# Mutating a minibinder against NADH-quinone oxidoreductase subunit C

Target, NADH-quinone oxidoreductase subunit C from Bacteroidota (possibly one domain of it): MIKQMEEIFRTEFSTDVLETTVLNHKRMVVKIRPAALLEIVNFLTEDRRYRFIIASGVSHPEHFEILYHLSDDTKGYILSIQVELPAEKPEIESLANLVPAANWIEREIHDLFGITFLNHPNMVPLIASGNWGPDEHPYATQGRRGIVAGSAAEGSSSGQKENSRLRNINKDL

Starting design, a 66-residue minibinder: MDDEVRILIAVIRQVLEQNGIDERDYDYKAWIEDGDEDDPDFLILRVEIVAKDILIVFVLPLERDN

Folding the sequences together gives this model.
Amino acid sequence: MIKQMEEIFRTEFSTDVLETTVLNHKRMVVKIRPAALLEIVNFLTEDRRYRFIIASGVSHPEHFEILYHLSDDTKGYILSIQVELPAEKPEIESLANLVPAANWIEREIHDLFGITFLNHPNMVPLIASGNWGPDEHPYATQGRRGIVAGSAAEGSSSGQKENSRLRNINKDL
Amino acid sequence: MDDEVRILIAVIRQVLEQNGIDERDYDYKAWIEDGDEDDPDFLILRVEIVAKDILIVFVLPLERDN
């Protein structure tokens, strides 16, 4: 049960863990101090054999969150590491030197939200599209872009593949 | 269904639940775009979700082998 990870975090990282939330027997969220990110992710990937899946960015009116989602593929666990960052000068250490897959994800989160990833090996715009430049961050805390519910929205890169993944997303959301 | 897509959907639902966003009380946009201008085979799936005054973004690399 993923709940056993709660005791491990309490034992190994007690001062770094702000909150734990067990969502079910296979899903857990651990909110941590941002300064502990590298140490905790290194522990999960190196000592506990978790695999980094993806990071997600959340823009709130007065702060940002990043969730780093990792999987124990043998048990089907998903463990999410949550950090909260201030709206003013949001900064967090980059995982890209520890977890190569984070490189491009962090570049996109930076482009969209304006979060600074410290010591990132290659911070260049990936998806700064439309009418904004490299210093414009459309999803900073100043408000939302219009997003329409339902089927996949128009105006993205047309003609791209992987429609089966899009169909599954649209089917379940 | 691809195992990575199943995990992504579970993660999306988890983040929605954490933010108190009930099923169907959000708008979303999902599409595929180029991940790297210099590599036309590197694609990403992006999901953007809006509910209340919260914006959530998920970005998944598209790999043909899992």
């Amino acid at each position: 049960m993923i709940k056993q990870m709660e005791e491990i975090f309490r034992t190994e990282f007690s001062t770094d863990v702000l909150e734990t939330t067990v969502l079910n027997h296979k899903r857990m969220v651990v909110k941590i101090r941002p300064a502990a990110l590298l140490e905790i992710v290194n522990f999960l990937t190196e000592d506990r054999r978790y695999r980094f899946i993806i990071a997600s960015g959340v823009s709130h009116p007065e702060h940002f969150e990043i969730l780093y989602h990792l999987s124990d593929d043998t048990k089907g666990y998903i463990l999410s590491i949550q950090v909260e960052l201030p709206a003013e000068k949001p900064e967090i250490e980059s995982l890209a030197n520890l977890v190569p897959a984070a490189n491009w994800i962090e570049r996109e989160i930076h482009d969209l939200f304006g979060i600074t990833f410290l010591n990132h090996p290659n911070m260049v715009p990936l998806i700064a599209s439309g009418n904004w430049g490299p210093d414009e961050h459309p999803y900073a805390t100043q408000g939302r872009r219009g997003i329409v519910a339902g089927s996949a929205a128009e105006g993205s890169s047309s003609g791209q593949k992987e429609n089966s993944r899009l169909r599954n997303i649209n089917k379940d959301l | 269904m691809d195992d990575e897509v199943r995990i992504l959907i579970a993660v999306i639902r988890q983040v929605l639940e954490q933010n108190g966003i009930d099923e169907r009380d959000y708008d979303y946009k999902a599409w595929i775009e180029d991940g790297d201008e210099d590599d036309p085979d590197f694609l990403i799936l992006r999901v953007e979700i809006v509910a209340k005054d919260i914006l959530i973004v998920f970005v998944l690399p598209l790999e043909r082998d899992n």

The site spans a target sheet bearing Ile54 to His60, the helical face around Trp104 and Glu108, and a long tail ending at Leu173. The binder presents one helix and three strands, and its third strand pairs with the target's sheet. All structures and outcomes here are computed, and none has been checked by experiment.

## I7L, E33K and V59L

Q: What happens to the starting design with I7L in the helix, E33K in the first strand and V59L in the third?

A: Predicted binding is greatly improved. Binder Glu33 sat near the like-charged target Glu108, whereas Lys33 forms a salt bridge with it. Leu59 keeps valine's contacts with target Trp104 and Glu108, and Leu7 keeps target Ile78 but leaves Ile53. Relieving repulsion is a plausible benefit, though no mutation is isolated. All three carry forward into the current lead.

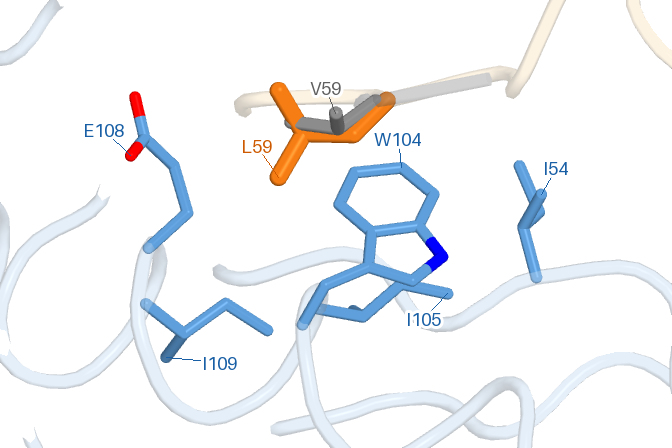
V59L near target Trp104, Ile105 and Glu108, with the old side chain gray, the new one orange and target residues blue. These views use one predicted model apiece and draw its polar contacts as dashes; the discussion ignores those that don't recur across predictions.

## V5I, N19Y and K29E

Q: How does the current lead respond to V5I and N19Y in the helix, with K29E in the first strand?

A: Computed binding goes up. Binder Asn19 only grazed the target, but the longer Tyr19 reaches target Val58 and hydrogen-bonds to Glu65. Glu29 gains hydrogen bonds to target Ser156 and Ser157, while Ile5 gives up valine's contacts with target Arg165 and Ile169. The pose also moves, so credit is hard to assign. This design becomes the current lead.

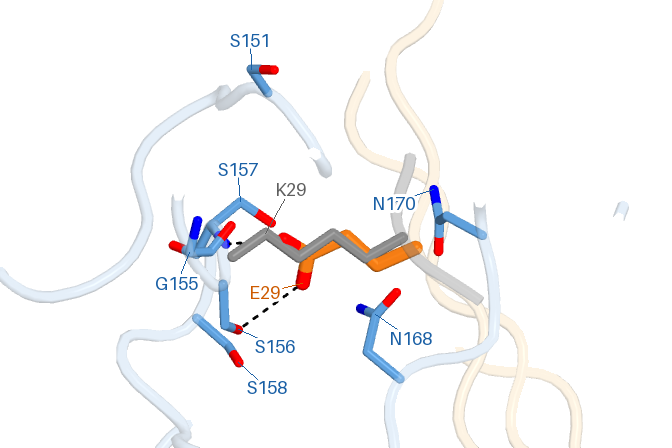
K29E with target Ser151, Ser156 and Ser157.

## L62V

Q: What does L62V do at the end of the third strand?

A: The design is predicted to bind better. Binder Leu62 had no stable contact in the current lead, while Val62 rests against target Arg165. In the adjusted pose, binder Asp2 and Ile5 also engage that arginine. Valine suits strands and may help seat this end of the binder. The mutation is kept.

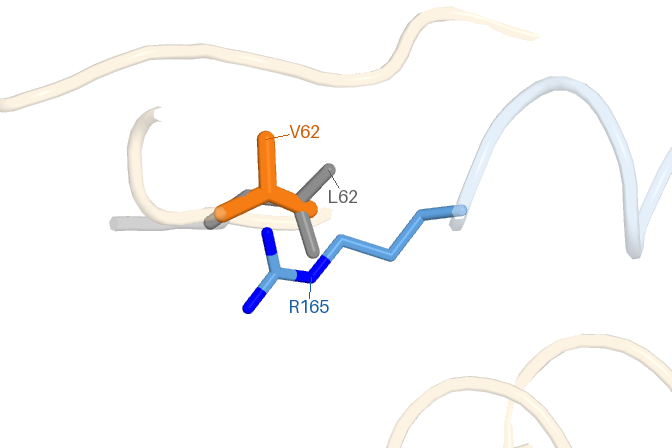
L62V beside target Arg165.

## Y28K, I56A and L59Y

Q: What comes of three strand mutations, Y28K, I56A and L59Y?

A: Predicted binding is sharply reduced. Binder Lys28 lacks tyrosine's packing on target Leu173, and Ala56 offers target Val58 less hydrophobic surface. Tyr59 hydrogen-bonds to target Glu108 but leaves Trp104 as the pose changes. Lost hydrophobic packing may outweigh the new polar contacts, and the current lead stays.

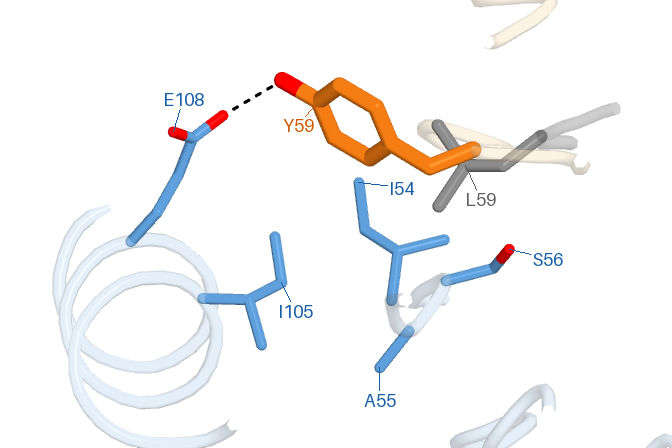
L59Y with target Ile54, Ser56, Ile105 and Glu108, the old binder overlaid on the new pose.

## Q14M, A30F and L59F

Q: How do Q14M in the helix and A30F and L59F in the strands fare?

A: This design ranks worse. Binder Phe30 gains target Leu166, and Phe59 adds target Ile109 and Leu112. Met14, however, cannot reproduce glutamine's hydrogen bonds to target Ser80 and the Met28 backbone. Either that loss or crowding by the rings could be responsible.

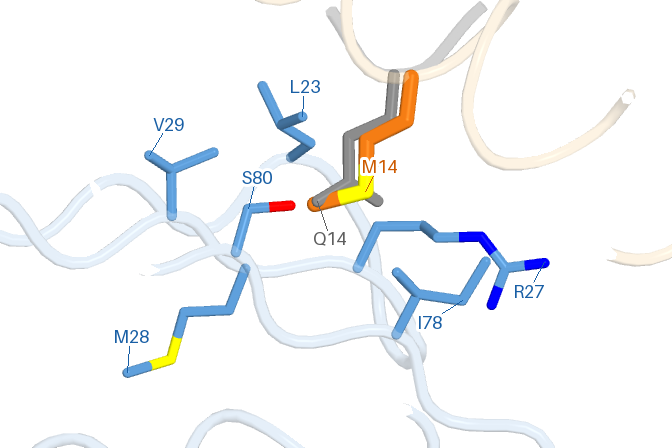
Q14M among target Leu23, Arg27, Met28, Ile78 and Ser80.

## L8R

Q: What is the effect of L8R in the helix?

A: The design is expected to be a weaker binder. Binder Leu8 lay against target Ile169, whereas Arg8 finds no lasting partner and the pose moves. A charged side chain is probably a poor match for this hydrophobic neighbor.

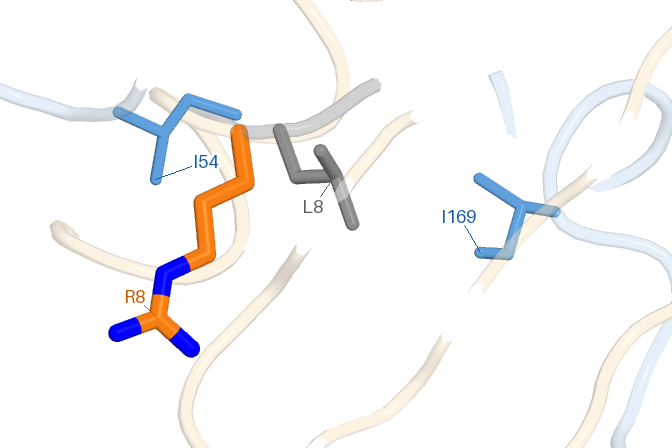
L8R near target Ile54 and Ile169.

## L7M, A10G and D53N

Q: What follows from L7M and A10G in the helix, plus D53N in a loop?

A: Computed binding goes down steeply. Binder Met7 holds target Ile53 but loses Ile78. Asn53 still touches target Pro61, and position 10 remains marginal to the interface. These small changes explain little, although glycine may destabilize the helix.

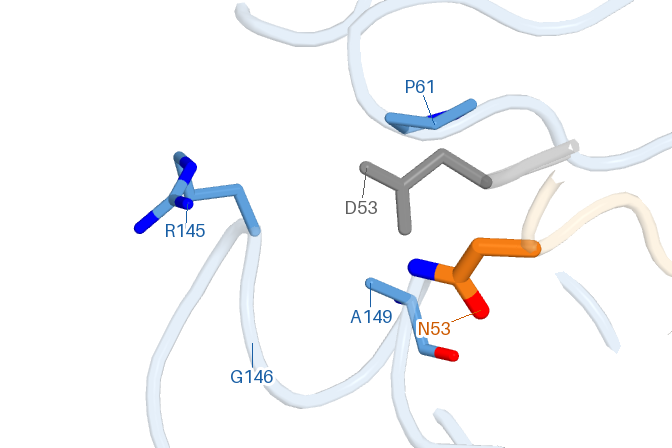
D53N near target Pro61, Arg145 and Gly146.

## F58Y

Q: How much does the added hydroxyl of F58Y matter in the third strand?

A: The design is predicted to bind far worse. Binder Tyr58 touches target Ile54 and Ser56 just as phenylalanine did, so its contacts do not explain the drop. The pose does change, perhaps because the hydroxyl is hard to accommodate against the target's sheet.

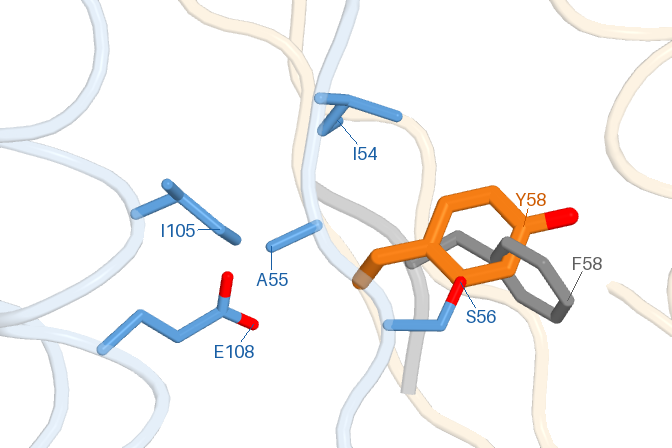
F58Y with target Ile54, Ala55 and Ser56.

## E48Q

Q: What happens when E48Q turns an acid into an amide in the second strand?

A: Predicted binding is greatly reduced. Binder Glu48 hydrogen-bonded to target Tyr139 and the Gly150 backbone and packed against Ala149. In the altered pose, Gln48 keeps none of this. The two residues are similar in size, so the carboxylate, a stronger hydrogen-bond acceptor, is probably what matters.

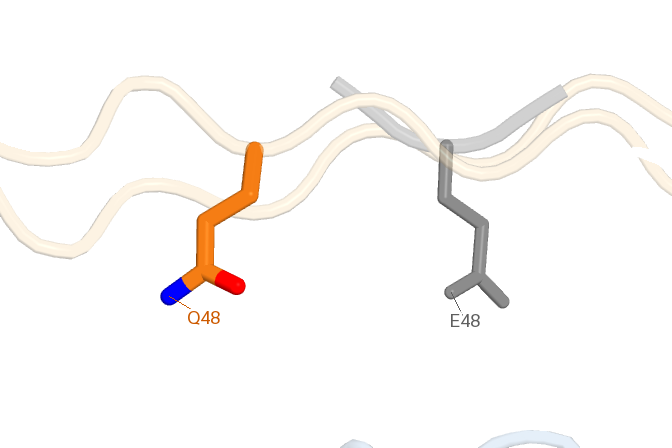
E48Q, the old binder overlaid on the new pose, with no target residue near enough to draw.

## E29R

Q: What does reversing a charge with E29R do in the first strand?

A: Predicted binding is essentially unchanged. In the current lead, binder Glu29 lies against target Ala149 and Gly150, while Arg29 merely brushes Ser151. These target residues are uncharged, which may explain the indifference. The current lead is retained.

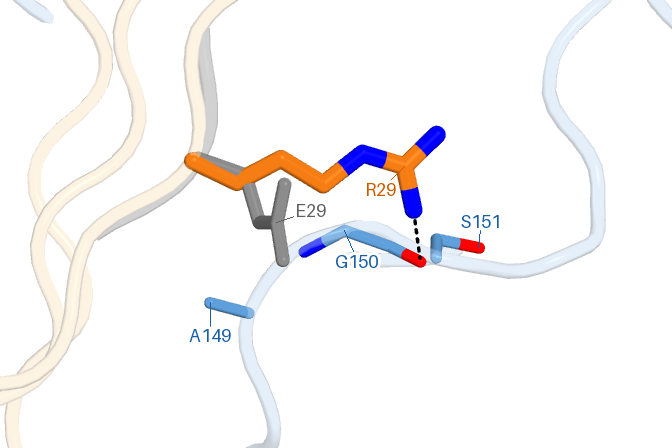
E29R near target Ala149, Gly150 and Ser151.

## I9T, L60I and E63A

Q: Where do I9T in the helix, L60I in the third strand and E63A just beyond it leave the design?

A: It ranks worse. Binder Thr9 loses isoleucine's packing on target Ile169 and Asp172, and position 63 loses its backbone hydrogen bonds to target Asn163 and Arg165. Position 60 hardly meets the target either way. A looser hold on the target's tail is a likely cause.

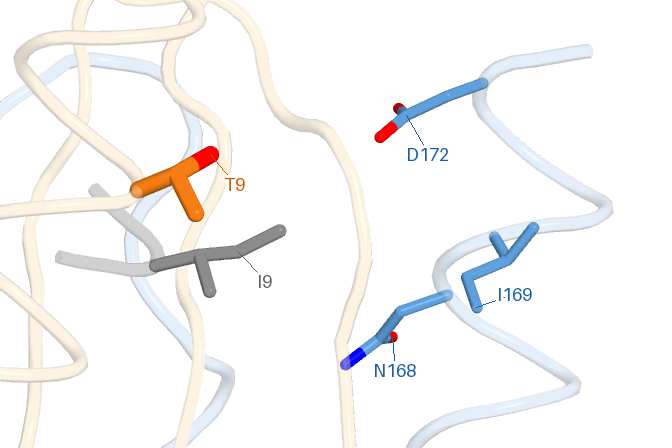
I9T with target Asn168, Ile169 and Asp172.

## E29R, D34N and E37A

Q: What if E29R comes with D34N in the same strand and E37A in the following loop?

A: The design ranks about the same, and the current lead stays. Binder Arg29 hydrogen-bonds to target Ser151, Asn34 drops aspartate's hydrogen bonds to target Ser157 and Ser158, and position 37 remains peripheral. This serine-rich loop is probably flexible enough that individual bonds to it count for little.

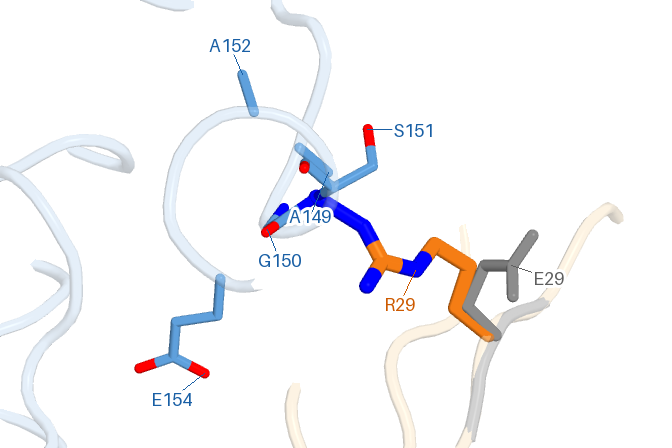
E29R with target Ala149, Gly150, Ser151 and Ala152.

## D2Q, A30S and R64F

Q: What is the result of D2Q and R64F near the binder's ends, with A30S in the first strand?

A: The design is expected to be a much weaker binder. Binder Gln2 loses the salt bridge to target Arg165, and Phe64 loses arginine's contact with target Gln160. Ser30 gains a backbone hydrogen bond to target Asn163 in a changed pose. Both losses involve the target's tail, but their separate costs are unknown.

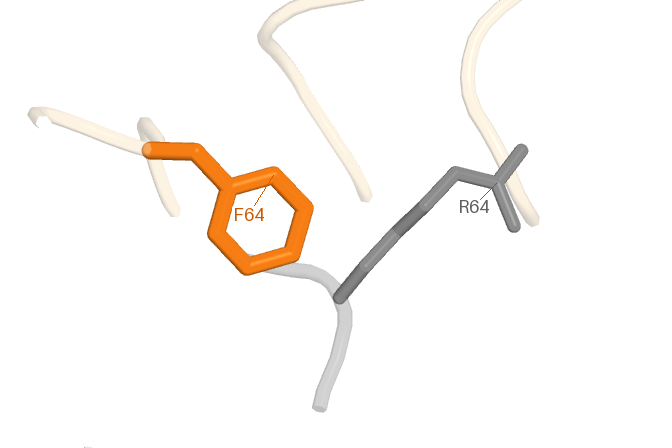
R64F, the old binder overlaid on the new pose, with no target residue within drawing range.

## E29K

Q: What happens when E29K restores the starting residue?

A: Computed binding holds level, so Glu29 stays. Binder Lys29 lies on target Ala149 and Gly150 as glutamate did. With glutamate, arginine and lysine performing alike, K29E probably contributed little to the earlier gain.

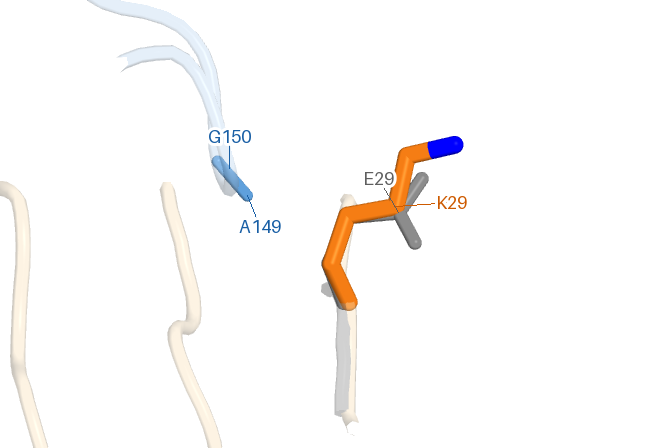
E29K against target Ala149 and Gly150.

## K33L

Q: How does the design respond to K33L in the first strand?

A: Predicted binding is about unchanged, and Lys33 is retained. Binder Leu33 trades the salt bridge with target Glu108 for packing on target Ala128. The bridge thus looks dispensable, and any benefit of E33K may have come mainly from removing an acid beside another acid.

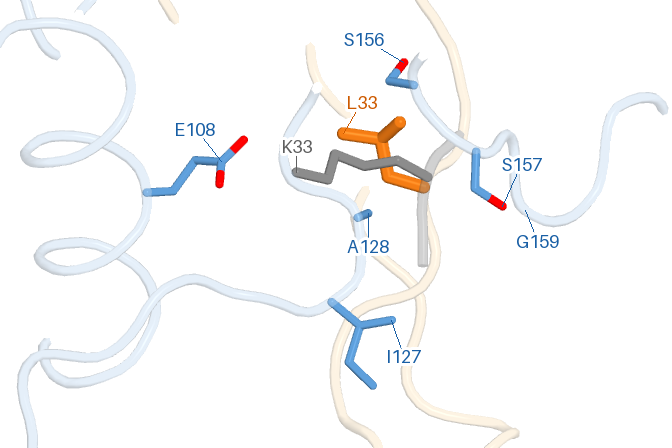
K33L with target Glu108, Ile127 and Ala128.

## E4R, Y26T and I54L

Q: What do E4R in the helix, Y26T in a loop and I54L in the third strand do together?

A: Computed binding goes down. Binder Thr26 loses tyrosine's hydrogen bond to the backbone of target Leu173, presumably for lack of reach. Arg4 makes no stable contact where glutamate grazed target Arg51, and Leu54 keeps its contact with target His60. The lost bond is one candidate cause, though the pose also moves.

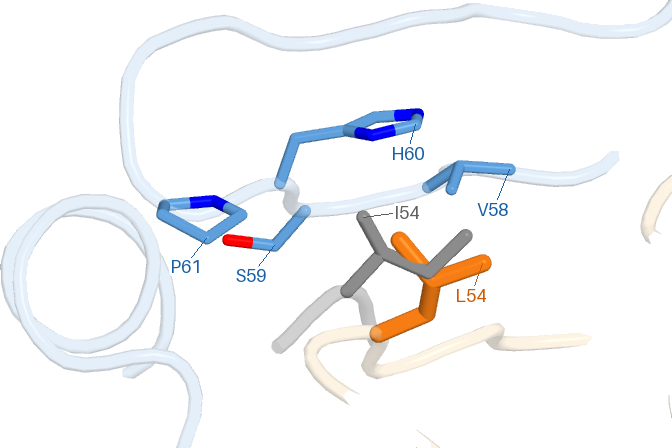
I54L near target Ser59, His60 and Pro61.

## Y19D

Q: What does Y19D do in the helix?

A: The design ranks far worse. Binder Tyr19 packed against target Glu65 and hydrogen-bonded to it. With Asp19 no reliable pose emerges, so new contacts cannot be read. Aspartate removes the ring and would bring negative charge toward Glu65, and either change could hurt.

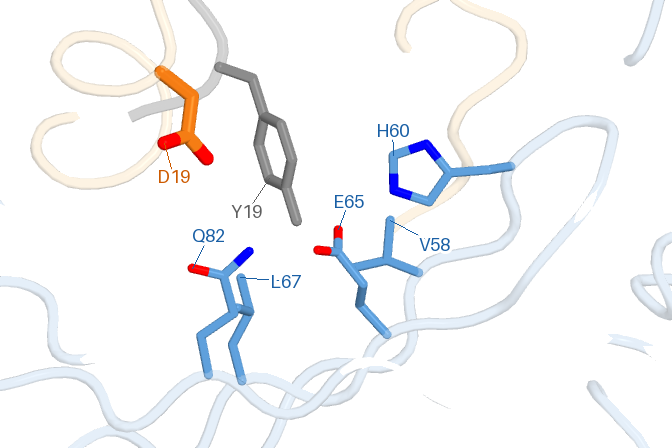
Y19D overlaid on the earlier design's pose, with target Val58, His60 and Glu65.

## I5V, L8M and E48Y

Q: How do I5V and L8M in the helix combine with E48Y in the second strand?

A: Predicted binding is reduced. Binder Val5 loses target Arg165, and Met8 moves from target Ile169 to Ile53 and Ile54. Tyr48 only skims target Ile147, giving up glutamate's hydrogen bonds. This fits a need for the carboxylate at 48, although the other mutations may contribute.

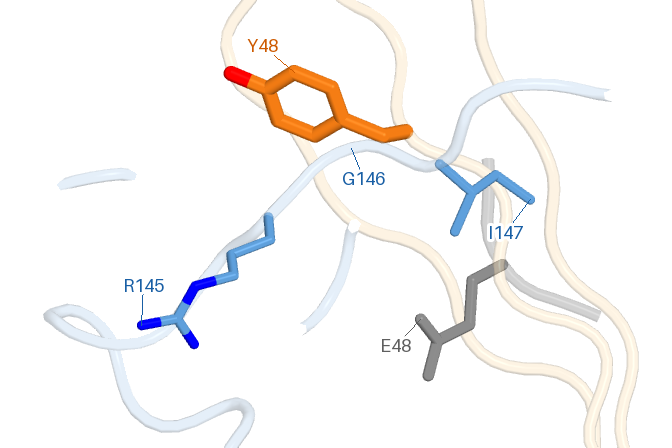
E48Y with target Arg145, Gly146 and Ile147, the old binder overlaid on the new pose.

## E29S, G35E and F58S

Q: What is the outcome of E29S and F58S in the strands, with G35E in a loop?

A: The design is predicted to bind much worse. Binder Ser58 hydrogen-bonds to target Ser56 but loses the ring's packing on target Ile54. In the new pose, Ser29 leaves target Ala149 and Gly150, and Glu35, like glycine, makes only glancing contact. Since position 29 tolerates other residues and position 58 is sensitive even to tyrosine, F58S is the main suspect.

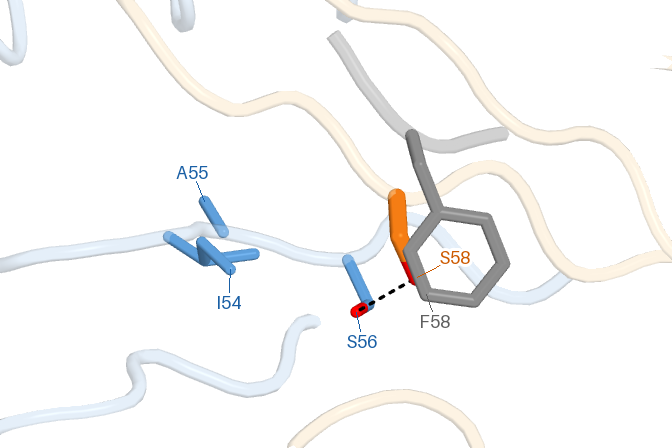
F58S with target Ile54, Ala55 and Ser56.

## The overall best design

The best design is the one reached with L62V, which also carries V5I, I7L, N19Y, K29E, E33K and V59L. It is predicted to bind far better than the start, with a confidently modelled interface.

Final sequence: MDDEIRLLIAVIRQVLEQYGIDERDYDYEAWIKDGDEDDPDFLILRVEIVAKDILIVFLLPVERDN

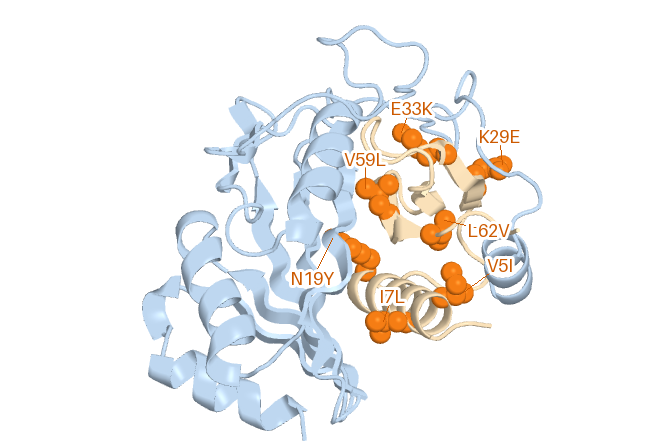
The final complex, with the target pale blue, the binder pale orange and side chains that differ from the start as orange spheres.

## What this target wants

The predictions favor a hydrophobic third strand paired through binder Leu55 and Val57 with target Ser59 and Gly57. Single mutations give the clearest preferences: phenylalanine at binder position 58 against target Ile54, glutamate at 48 for target Tyr139 and Gly150, tyrosine at 19 beside target Glu65, leucine at 8 against target Ile169, and valine at 62 by target Arg165.

Combined mutations give weaker support for binder Leu59 on target Trp104, Gln14 bonding to target Ser80, and Asp2, Ile9, Tyr26 and Tyr28 holding the target's tail. Binder position 29 accepts either charge, and position 33 accepts lysine or leucine, though an acid there is probably best kept away from target Glu108.

The predictions disfavor a positive charge at binder position 8, aspartate at 19, loss of the carboxylate at 48 and a hydroxyl at 58. At those last two positions, even a close chemical relative brings a large drop in computed binding.